A tyrosine on a helix is the landmark of this site on the target, a phosphatase: the end of the starting nanobody's CDR3 loop gathers around it. All structures and binding effects here come from computation, not from measurement.

Target sequence: MGKLTGAHIVWDWNGTLFHDNDAIIGATNAAFGELGLAPITMEQYRALYCVPVPKFYERLLGRLPTDAEWEVMDETFHRYYAEHRVACRLTDGAVELLTGWGAAGRSQSILSMYVHDELVPLVRGFGIEAHFLRVDGRTGPSGGSKAEHMERHLAALVGVEAARTVVIGDAADDAVAAMRVGARAVLYTGGSHSRASLEGVGVPVVDTLAEAVAEAERIAA

Starting nanobody: EVQLVESGGGVVQPGGSLRLSCAASGFTLSEYDSYWYRQAAGIERELIAAIFTDGGTLYVDSVKGRFTISRDNSENTMYLQMNSLRAEDTGLYYCATLGYYRGFLSPYYWGQGTLVTVSS

Predicted starting complex, target first:
């Protein structure tokens, strides 16, 4: 009598399965344009995670933005992103990795802090929904805790053991959420966060999703 | 204005105690997961403790049992109580929120840091 291995991947969306780097950097530079700031590269964007916010804006403006300036920048960022995400695609090789993991009799799901009602149509539109036991985006007000969402996400997955679960994402909050629930994590550098910021969490950091899945396969073995 | 301001750092002898504060303004701290990180000279910034929106906590092994993270929602302030301090605890201590996204440039919002020196 054969049993499935019980190994499970929880995938993050933005910056992990969904390669939205061009939309992110374009939106950032559109927002910078509201204050007359010069555009930056994706590498410079990633470096900002390691710089305290007051120190960053002191270098750029000699002061913090005003509340009104911040509101305009934020609005411009989100408007630009929404317009340009439609041209973004899945990370190269993602479909092959999803297929290979599932073919080995293992399970997978998506947990993202991206708005649920926007996430699900994107997953369906790429034709990948059938790979996942569950797709959860954020419901409720912005902010909140990815760790609490992870707890509810795993609780909804019958037969999935946290100890045999690997969270794959591009941000420190993915790893902290995994730790909260007793799962493991692998962080991927191809999204919007620097390697340095990811290495500060104390989990494996890899440069490709193939490497991340290889770590998850090692855990499943 | 959105700010995170750390305070309470200083010079202390080994075995001593310090209490760090992280005062938040411009947003409600308890709506986000919050963290203490530290950075020793020549080393990358490392996570040491977290407090989640529901009040649950997480610590790395090197500080577990010696450090306590807490939050006072009425003061919109997070704390790190550091007991039994060791020389290797010397460093710059930062608070951060993870999941706050008023700074579109980063999903993390960082303070400026407060210095802790543990020396005889």
């Amino acid at each position: 009598m054969g049993k499935l291995t019980g190994a499970h991947i929880v995938w993050d969306w933005n910056g992990t399965l969904f390669h939205d780097n061009d939309a992110i950097i374009g939106a950032t530079n559109a927002a910078f344009g509201e204050l007359g700031l010069a555009p930056i590269t994706m590498e410079q964007y990633r470096a900002l995670y390691c710089v305290p916010v007051p120190k960053f804006y002191e270098r750029l403006l000699g002061r913090l933005p005003t509340d009104a300036e911040w509101e305009v920048m934020d609005e411009t960022f989100h408007r630009y992103y929404a317009e340009h995400r439609v041209a973004c695609r899945l990370t190269d090789g993602a479909v092959e990795l999803l297929t290979g993991w599932g073919a080995a009799g293992r399970s997978q799901s998506i947990l993202s802090m991206y708005v649920h009602d926007e996430l699900v149509p994107l997953v369906r539109g790429f034709g990948i929904e059938a790979h996942f036991l569950r797709v959860d985006g954020r419901t409720g007000p912005s902010g909140g805790s990815k760790a609490e969402h992870m707890e509810r996400h795993l609780a909804a997955l019958v037969g999935v053991e946290a100890a045999r679960t690997v969270v794959i994402g591009d941000a420190a909050d993915d790893a902290v959420a995994a730790m909260r629930v007793g799962a493991r994590a692998v962080l991927y550098t191809g999204g919007s966060h620097s390697r340095a910021s990811l290495e500060g969490v104390g989990v494996p950091v890899v440069d490709t999703l193939a490497e991340a899945v290889a770590e998850a396969e090692r855990i499943a073995a | 204005e959105v700010q995170l301001v750390e305070s309470g750092g200083g010079v202390v002898q080994p075995g001593g105690s310090l209490r760090l504060s992280c005062a938040a303004s411009g947003f409600t701290l308890s709506e986000y997961d919050s963290y203490w990180y530290r950075q020793a000279a020549g080393i990358e910034r490392e996570l040491i403790a977290a407090i989640f929106t529901d009040g649950g906590t997480l610590y790395v092994d090197s500080v577990k049992g010696r450090f306590t993270i807490s939050r006072d929602n009425s003061e919109n302030t997070m704390y790190l109580q550091m007991n039994s301090l060791r020389a290797e605890d010397t460093g710059l201590y930062y608070c951060a929120t993870l999941g706050y996204y008023r700074g579109f440039l980063s999903p993390y919002y960082w303070g400026q840091g407060t210095l802790v020196t543990v020396s005889s």

Residues are numbered sequentially along each chain, not by an antibody scheme. Every mutation is in the binder and is made on the running best, initially the starting nanobody.

## Trial 1: L58F/P107L

Problem: What happens when L58F/P107L puts a ring in CDR2 and removes a proline from CDR3?

Solution: The pair comes out behind in the prediction and is dropped. Phe58 lies against target Met179, as leucine did. Position 107 trades target Tyr49 for Leu48 and Val53, and the binder shifts, its Ser106 gaining a backbone hydrogen bond to Tyr49. Neither mutation can be blamed alone.

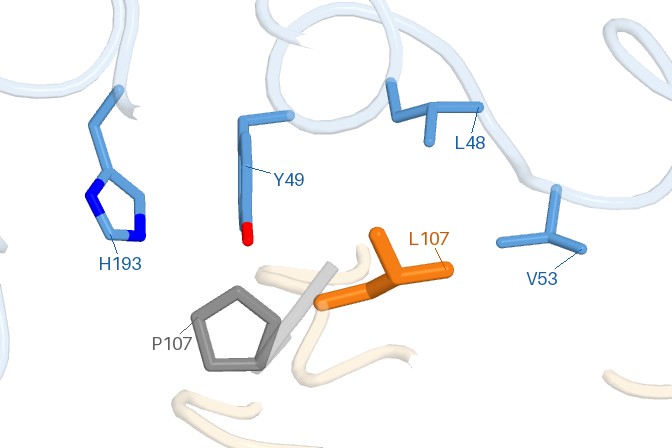
P107L, with the old side chain gray, the new one orange, and target Leu48, Tyr49, Val53 and His193 blue. In every panel, a dashed line is a polar contact in that particular model; a bond that most other predictions lack is treated as absent in the text.

## Trial 2: R102F

Problem: How does R102F, exchanging a CDR3 charge for an aromatic ring, fare?

Solution: It gives a better predicted binder, the new running best. Arg102 rested on target Trp70, whereas Phe102 has no lasting partner. Binder Trp110 settles against target Tyr49 and Cys50, while binder Pro107 leaves Tyr49. The ring's own contacts do not explain the gain, which may be indirect.

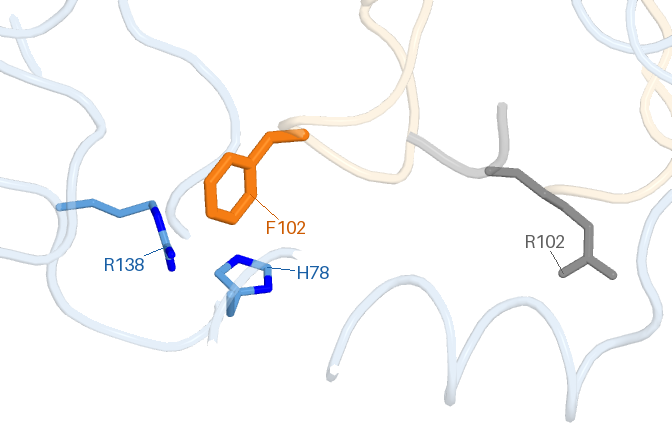
R102F near target His78 and Arg138, with the old binder overlaid on the new pose.

## Trial 3: L105V/P107F

Problem: L105V/P107F shrinks one CDR3 side chain and enlarges another. What follows?

Solution: The design comes out ahead in the prediction, and both mutations are kept. Position 105 moves from target Phe32, Leu48 and Phe56 to Phe77. Position 107, which grazed target His193, now grazes Val53 and Pro54. As the binder shifts, its Phe102 reaches target Met73, Asp74 and Phe77, and its Phe104 leaves Ala31, Tyr45 and Met73. Better seating of Phe102 may explain the joint gain.

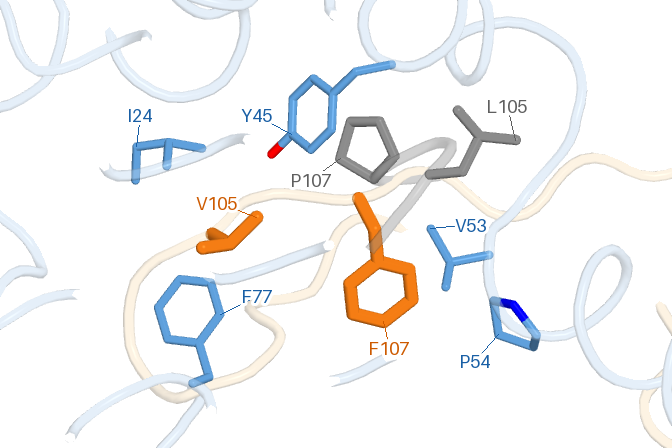
L105V/P107F with target Ile24, Tyr45, Val53, Pro54 and Phe77, the old binder overlaid on the new pose.

## Trial 4: Y101F/F107P

Problem: What comes of Y101F/F107P, which removes a hydroxyl and restores a proline in CDR3?

Solution: This is a poorer predicted binder, so the running best stands. Position 101 keeps target Trp70 but loses Val53, and Pro107 returns to target Tyr49. Binder Tyr100 leaves target Met113, and hydrogen bonds to target Arg138 and His193 disappear, suggesting a disturbance along the loop.

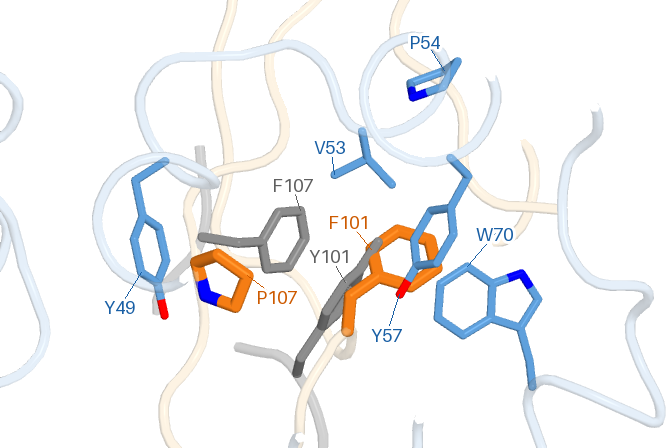
Y101F/F107P beside target Tyr49, Val53, Pro54, Tyr57 and Trp70.

## Trial 5: T53Q/Y108D

Problem: T53Q/Y108D lengthens a polar CDR2 residue and replaces a CDR3 ring with an acid. What is the effect?

Solution: The pair falls behind in the prediction and is discarded. Gln53 touches target Gly144 but lacks threonine's hydrogen bond to Glu148. Tyr108 leaned on target Tyr49 and Ala172, whereas Asp108 only skims Tyr49 through Pro52. Binder Leu47 also loses its backbone bond to target Gly200. These losses probably outweigh new contacts elsewhere.

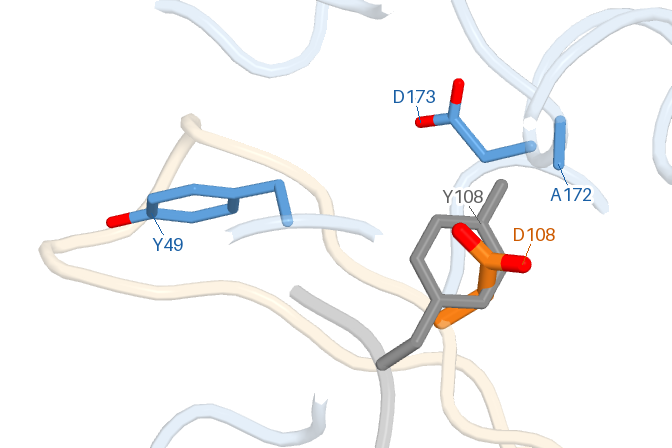
Y108D with target Tyr49, Ala172 and Asp173.

## Trial 6: L58F

Problem: What does the CDR2 mutation L58F do by itself?

Solution: It makes a poorer predicted binder and is not kept. Both side chains meet target Met179, so the contacts leave the result unexplained. A rigid ring may simply fit that methionine less well than leucine does.

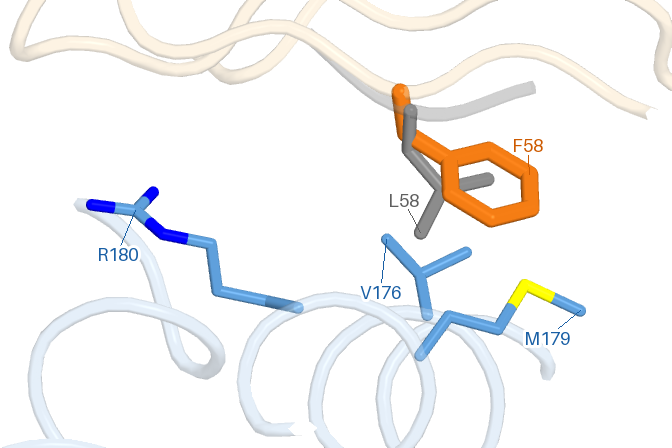
L58F beside target Val176, Met179 and Arg180.

## Trial 7: D33W/F104M

Problem: How does the design respond when D33W/F104M adds an aromatic residue to CDR1 and removes one from CDR3?

Solution: It comes out far behind in the prediction and is dropped. Trp33 still hydrogen-bonds to target Ser145, removes a charge near Glu148, and reaches Lys146, Ala147, Asp173 and Val176. Met104 keeps target Phe77, Tyr81 and Tyr114 and adds His78, but loses Asn14, Ile24 and Met113. Flexible methionine may fill this aromatic pocket poorly, or tryptophan may crowd its surroundings; the trial cannot separate the two.

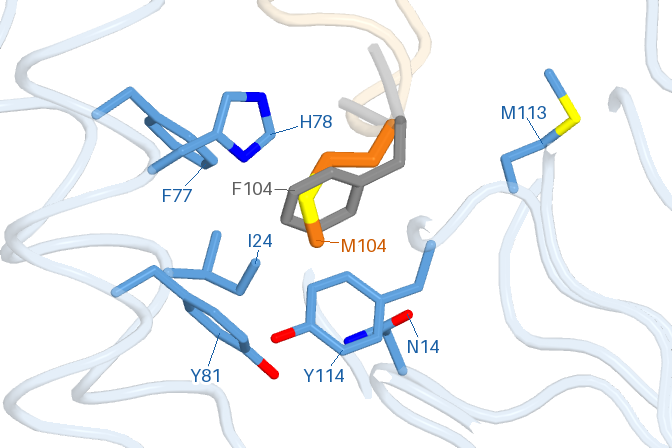
F104M among target Asn14, Ile24, Phe77, His78, Tyr81, Met113 and Tyr114.

## Trial 8: Y100N/G103W

Problem: Y100N/G103W moves bulk from one CDR3 position to another. How does it compare?

Solution: The result is a poorer predicted binder, and neither mutation stays. Tyr100 lay against target Met113, Gly143 and Gly144 and hydrogen-bonded to Asp173; Asn100 holds nothing consistently. Trp103 trades glycine's backbone bond to target Arg138 for a hydrogen bond to Asp74 and contact with Thr28, Ala31, Met73 and Phe77. Binder Phe102 loses those last two, so the rings may compete for one surface.

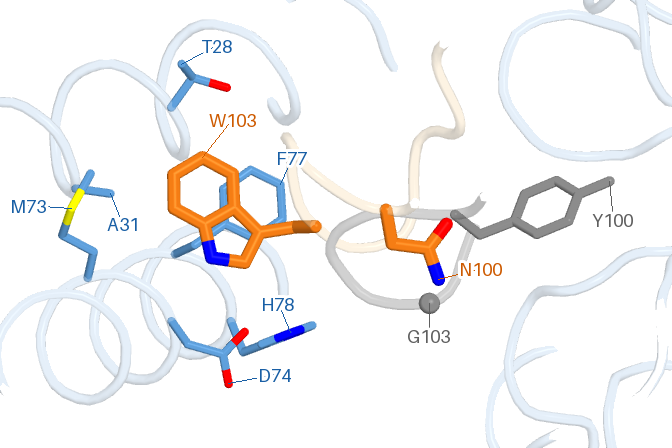
Y100N/G103W with target Thr28, Ala31, Met73, Asp74 and Phe77, the old binder overlaid on the new pose.

## Trial 9: F52T

Problem: What happens when F52T makes a CDR2 residue small and polar?

Solution: Threonine comes out behind in the prediction, so phenylalanine remains. The ring covered target Ala147, Val176 and Arg180, whereas Thr52 only hydrogen-bonds to Arg180. Binder Trp110 also slips off target Cys50. The new bond apparently cannot repay the lost nonpolar contact.

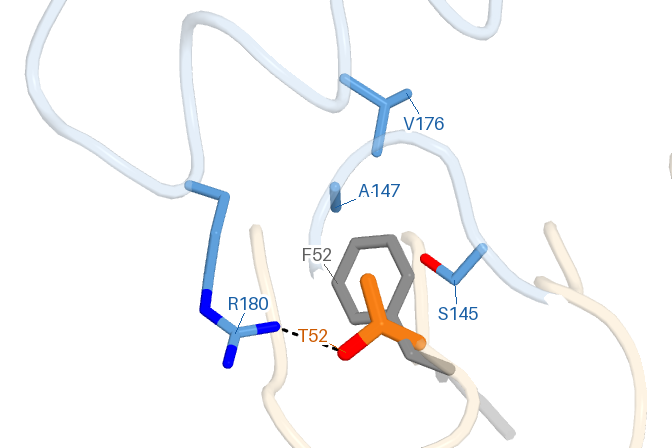
F52T with target Ser145, Ala147, Val176 and Arg180.

## Trial 10: F52W

Problem: How does a larger ring at the same position, F52W, fare?

Solution: The variant is a poorer predicted binder and is set aside. Tryptophan meets target Ala147, Val176 and Arg180 just as phenylalanine does, so the contacts offer no explanation. Together with F52T, this suggests a patch suited to phenylalanine's size.

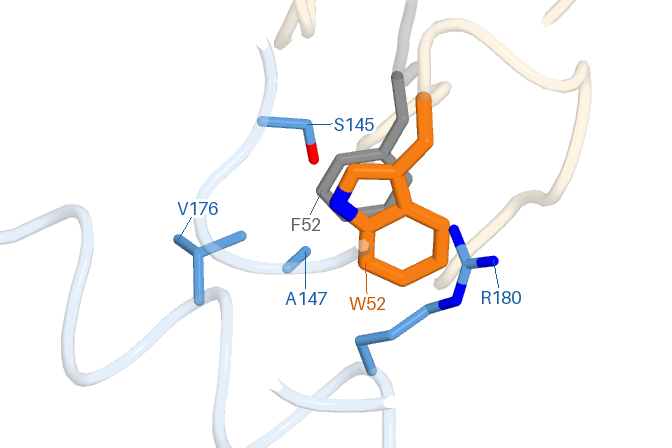
F52W with target Ser145, Ala147, Val176 and Arg180.

## Trial 11: F104Y

Problem: What does F104Y, adding a hydroxyl in CDR3, do?

Solution: It comes out about level in the prediction, and the running best keeps Phe104. Tyrosine retains target Asn14, Phe77, Met113 and Tyr114 but loses Ile24 and Tyr81, while binder Asp54 loses its backbone bond to target Glu148. The pocket seems to accept either ring.

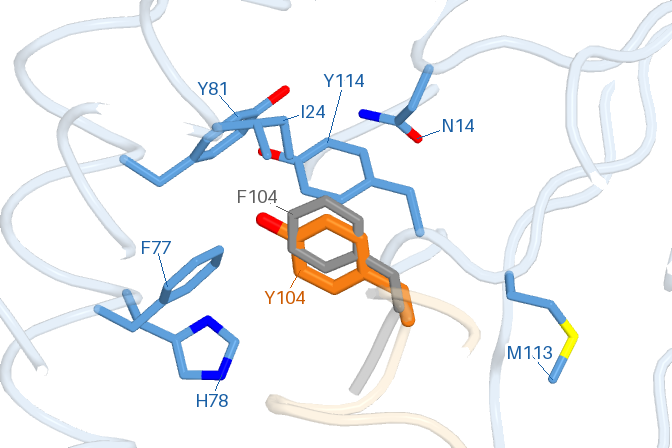
F104Y among target Asn14, Ile24, Phe77, Tyr81, Met113 and Tyr114.

## Trial 12: V105L/S106P

Problem: V105L/S106P restores a CDR3 leucine and places proline beside it. What results?

Solution: A better predicted binder emerges and becomes the running best. Leu105 keeps target Phe77 and takes over Ile24 from binder Phe104. Pro106 gives up serine's hydrogen bond to target His193 and instead rests against His193 and Asp173. Longer nonpolar reach and a stiffer loop may both contribute.

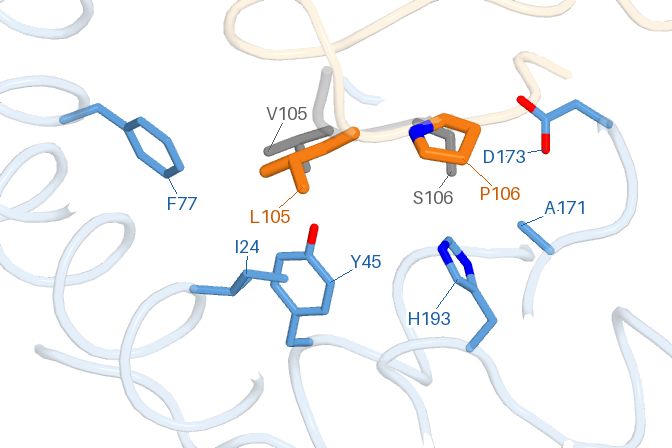
V105L/S106P with target Ile24, Phe77, Asp173 and His193.

## Trial 13: F102R/P106N

Problem: What is the effect of making CDR3 more polar with F102R/P106N?

Solution: The prediction is roughly a tie, leaving the running best unchanged. Arg102 exchanges the ring's contact with target Ala31, Met73 and Phe77 for a salt bridge to Asp74, and still hydrogen-bonds to His78. Asn106 stays on target His193 and hydrogen-bonds to Asp173. These polar gains may offset the losses, which include binder Phe104's hold on target Phe77 and Met113.

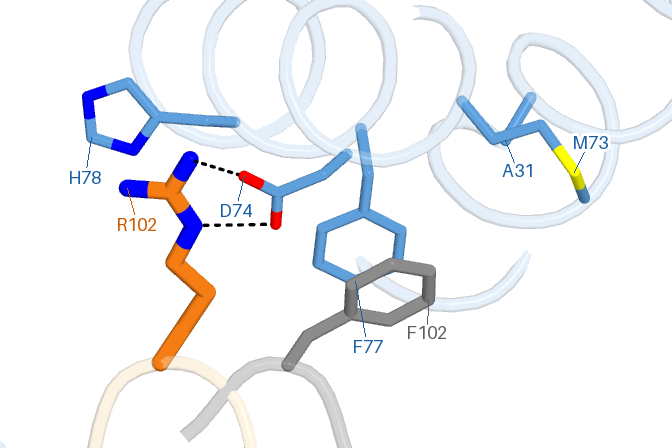
F102R beside target Ala31, Met73, Asp74, Phe77 and His78.

## Trial 14: F102W

Problem: How does F102W, which enlarges a CDR3 ring, compare?

Solution: It is about as good a predicted binder and is not adopted. Trp102 keeps phenylalanine's partners and adds target Trp70, but binder Leu105 loses target Phe77. The two changes may cancel.

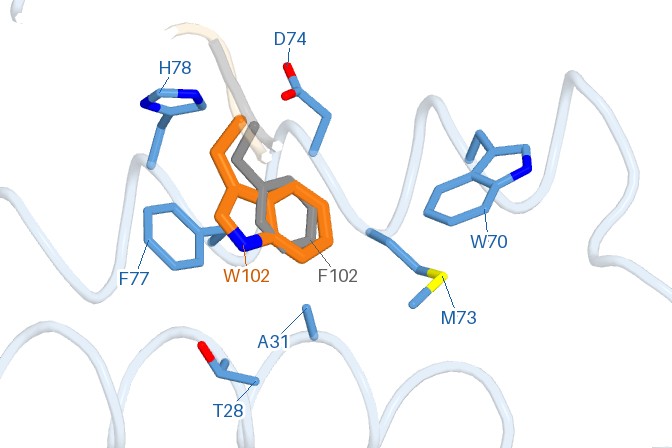
F102W with target Ala31, Trp70, Met73, Asp74, Phe77 and His78.

## What the predictions favor

The overall best is the design from trial 12, a far better predicted binder than the start. It carries R102F/S106P/P107F, with position 105 back at leucine.

Final sequence: EVQLVESGGGVVQPGGSLRLSCAASGFTLSEYDSYWYRQAAGIERELIAAIFTDGGTLYVDSVKGRFTISRDNSENTMYLQMNSLRAEDTGLYYCATLGYYFGFLPFYYWGQGTLVTVSS

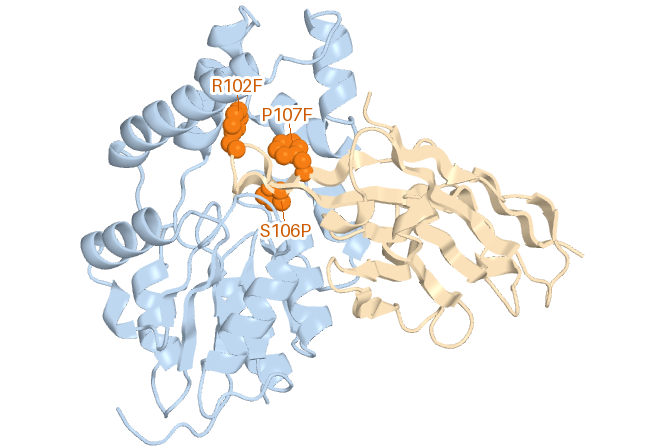
The final complex, with the target pale blue, the binder pale orange and the R102F/S106P/P107F side chains as orange spheres.

The predictions favor a largely aromatic and nonpolar CDR3 around target Phe77. Binder position 104 suits phenylalanine or tyrosine, reaching target Met113 and Tyr114. Position 102 takes phenylalanine or tryptophan against target Met73, although arginine bridging to Asp74 holds level when paired with binder Asn106. Binder Leu105, Pro106 and Phe107, each introduced within a pair, meet target Ile24, His193 and Val53 respectively. Outside CDR3, the predictions favor binder Phe52 on target Val176 and Arg180, and binder Leu58 on target Met179. The binder's Asp33, Asp54, Leu47 and Trp110 supply polar links to target Ser145, Arg180, Gly200 and Tyr49, in that order.

The predictions disfavor threonine or tryptophan at binder position 52 and phenylalanine at 58. With less certainty, because the mutations come in pairs, they also argue against shrinking binder Tyr100 or Tyr108 to small polar residues, putting tryptophan at 33 or 103, and replacing the ring at 104 with methionine.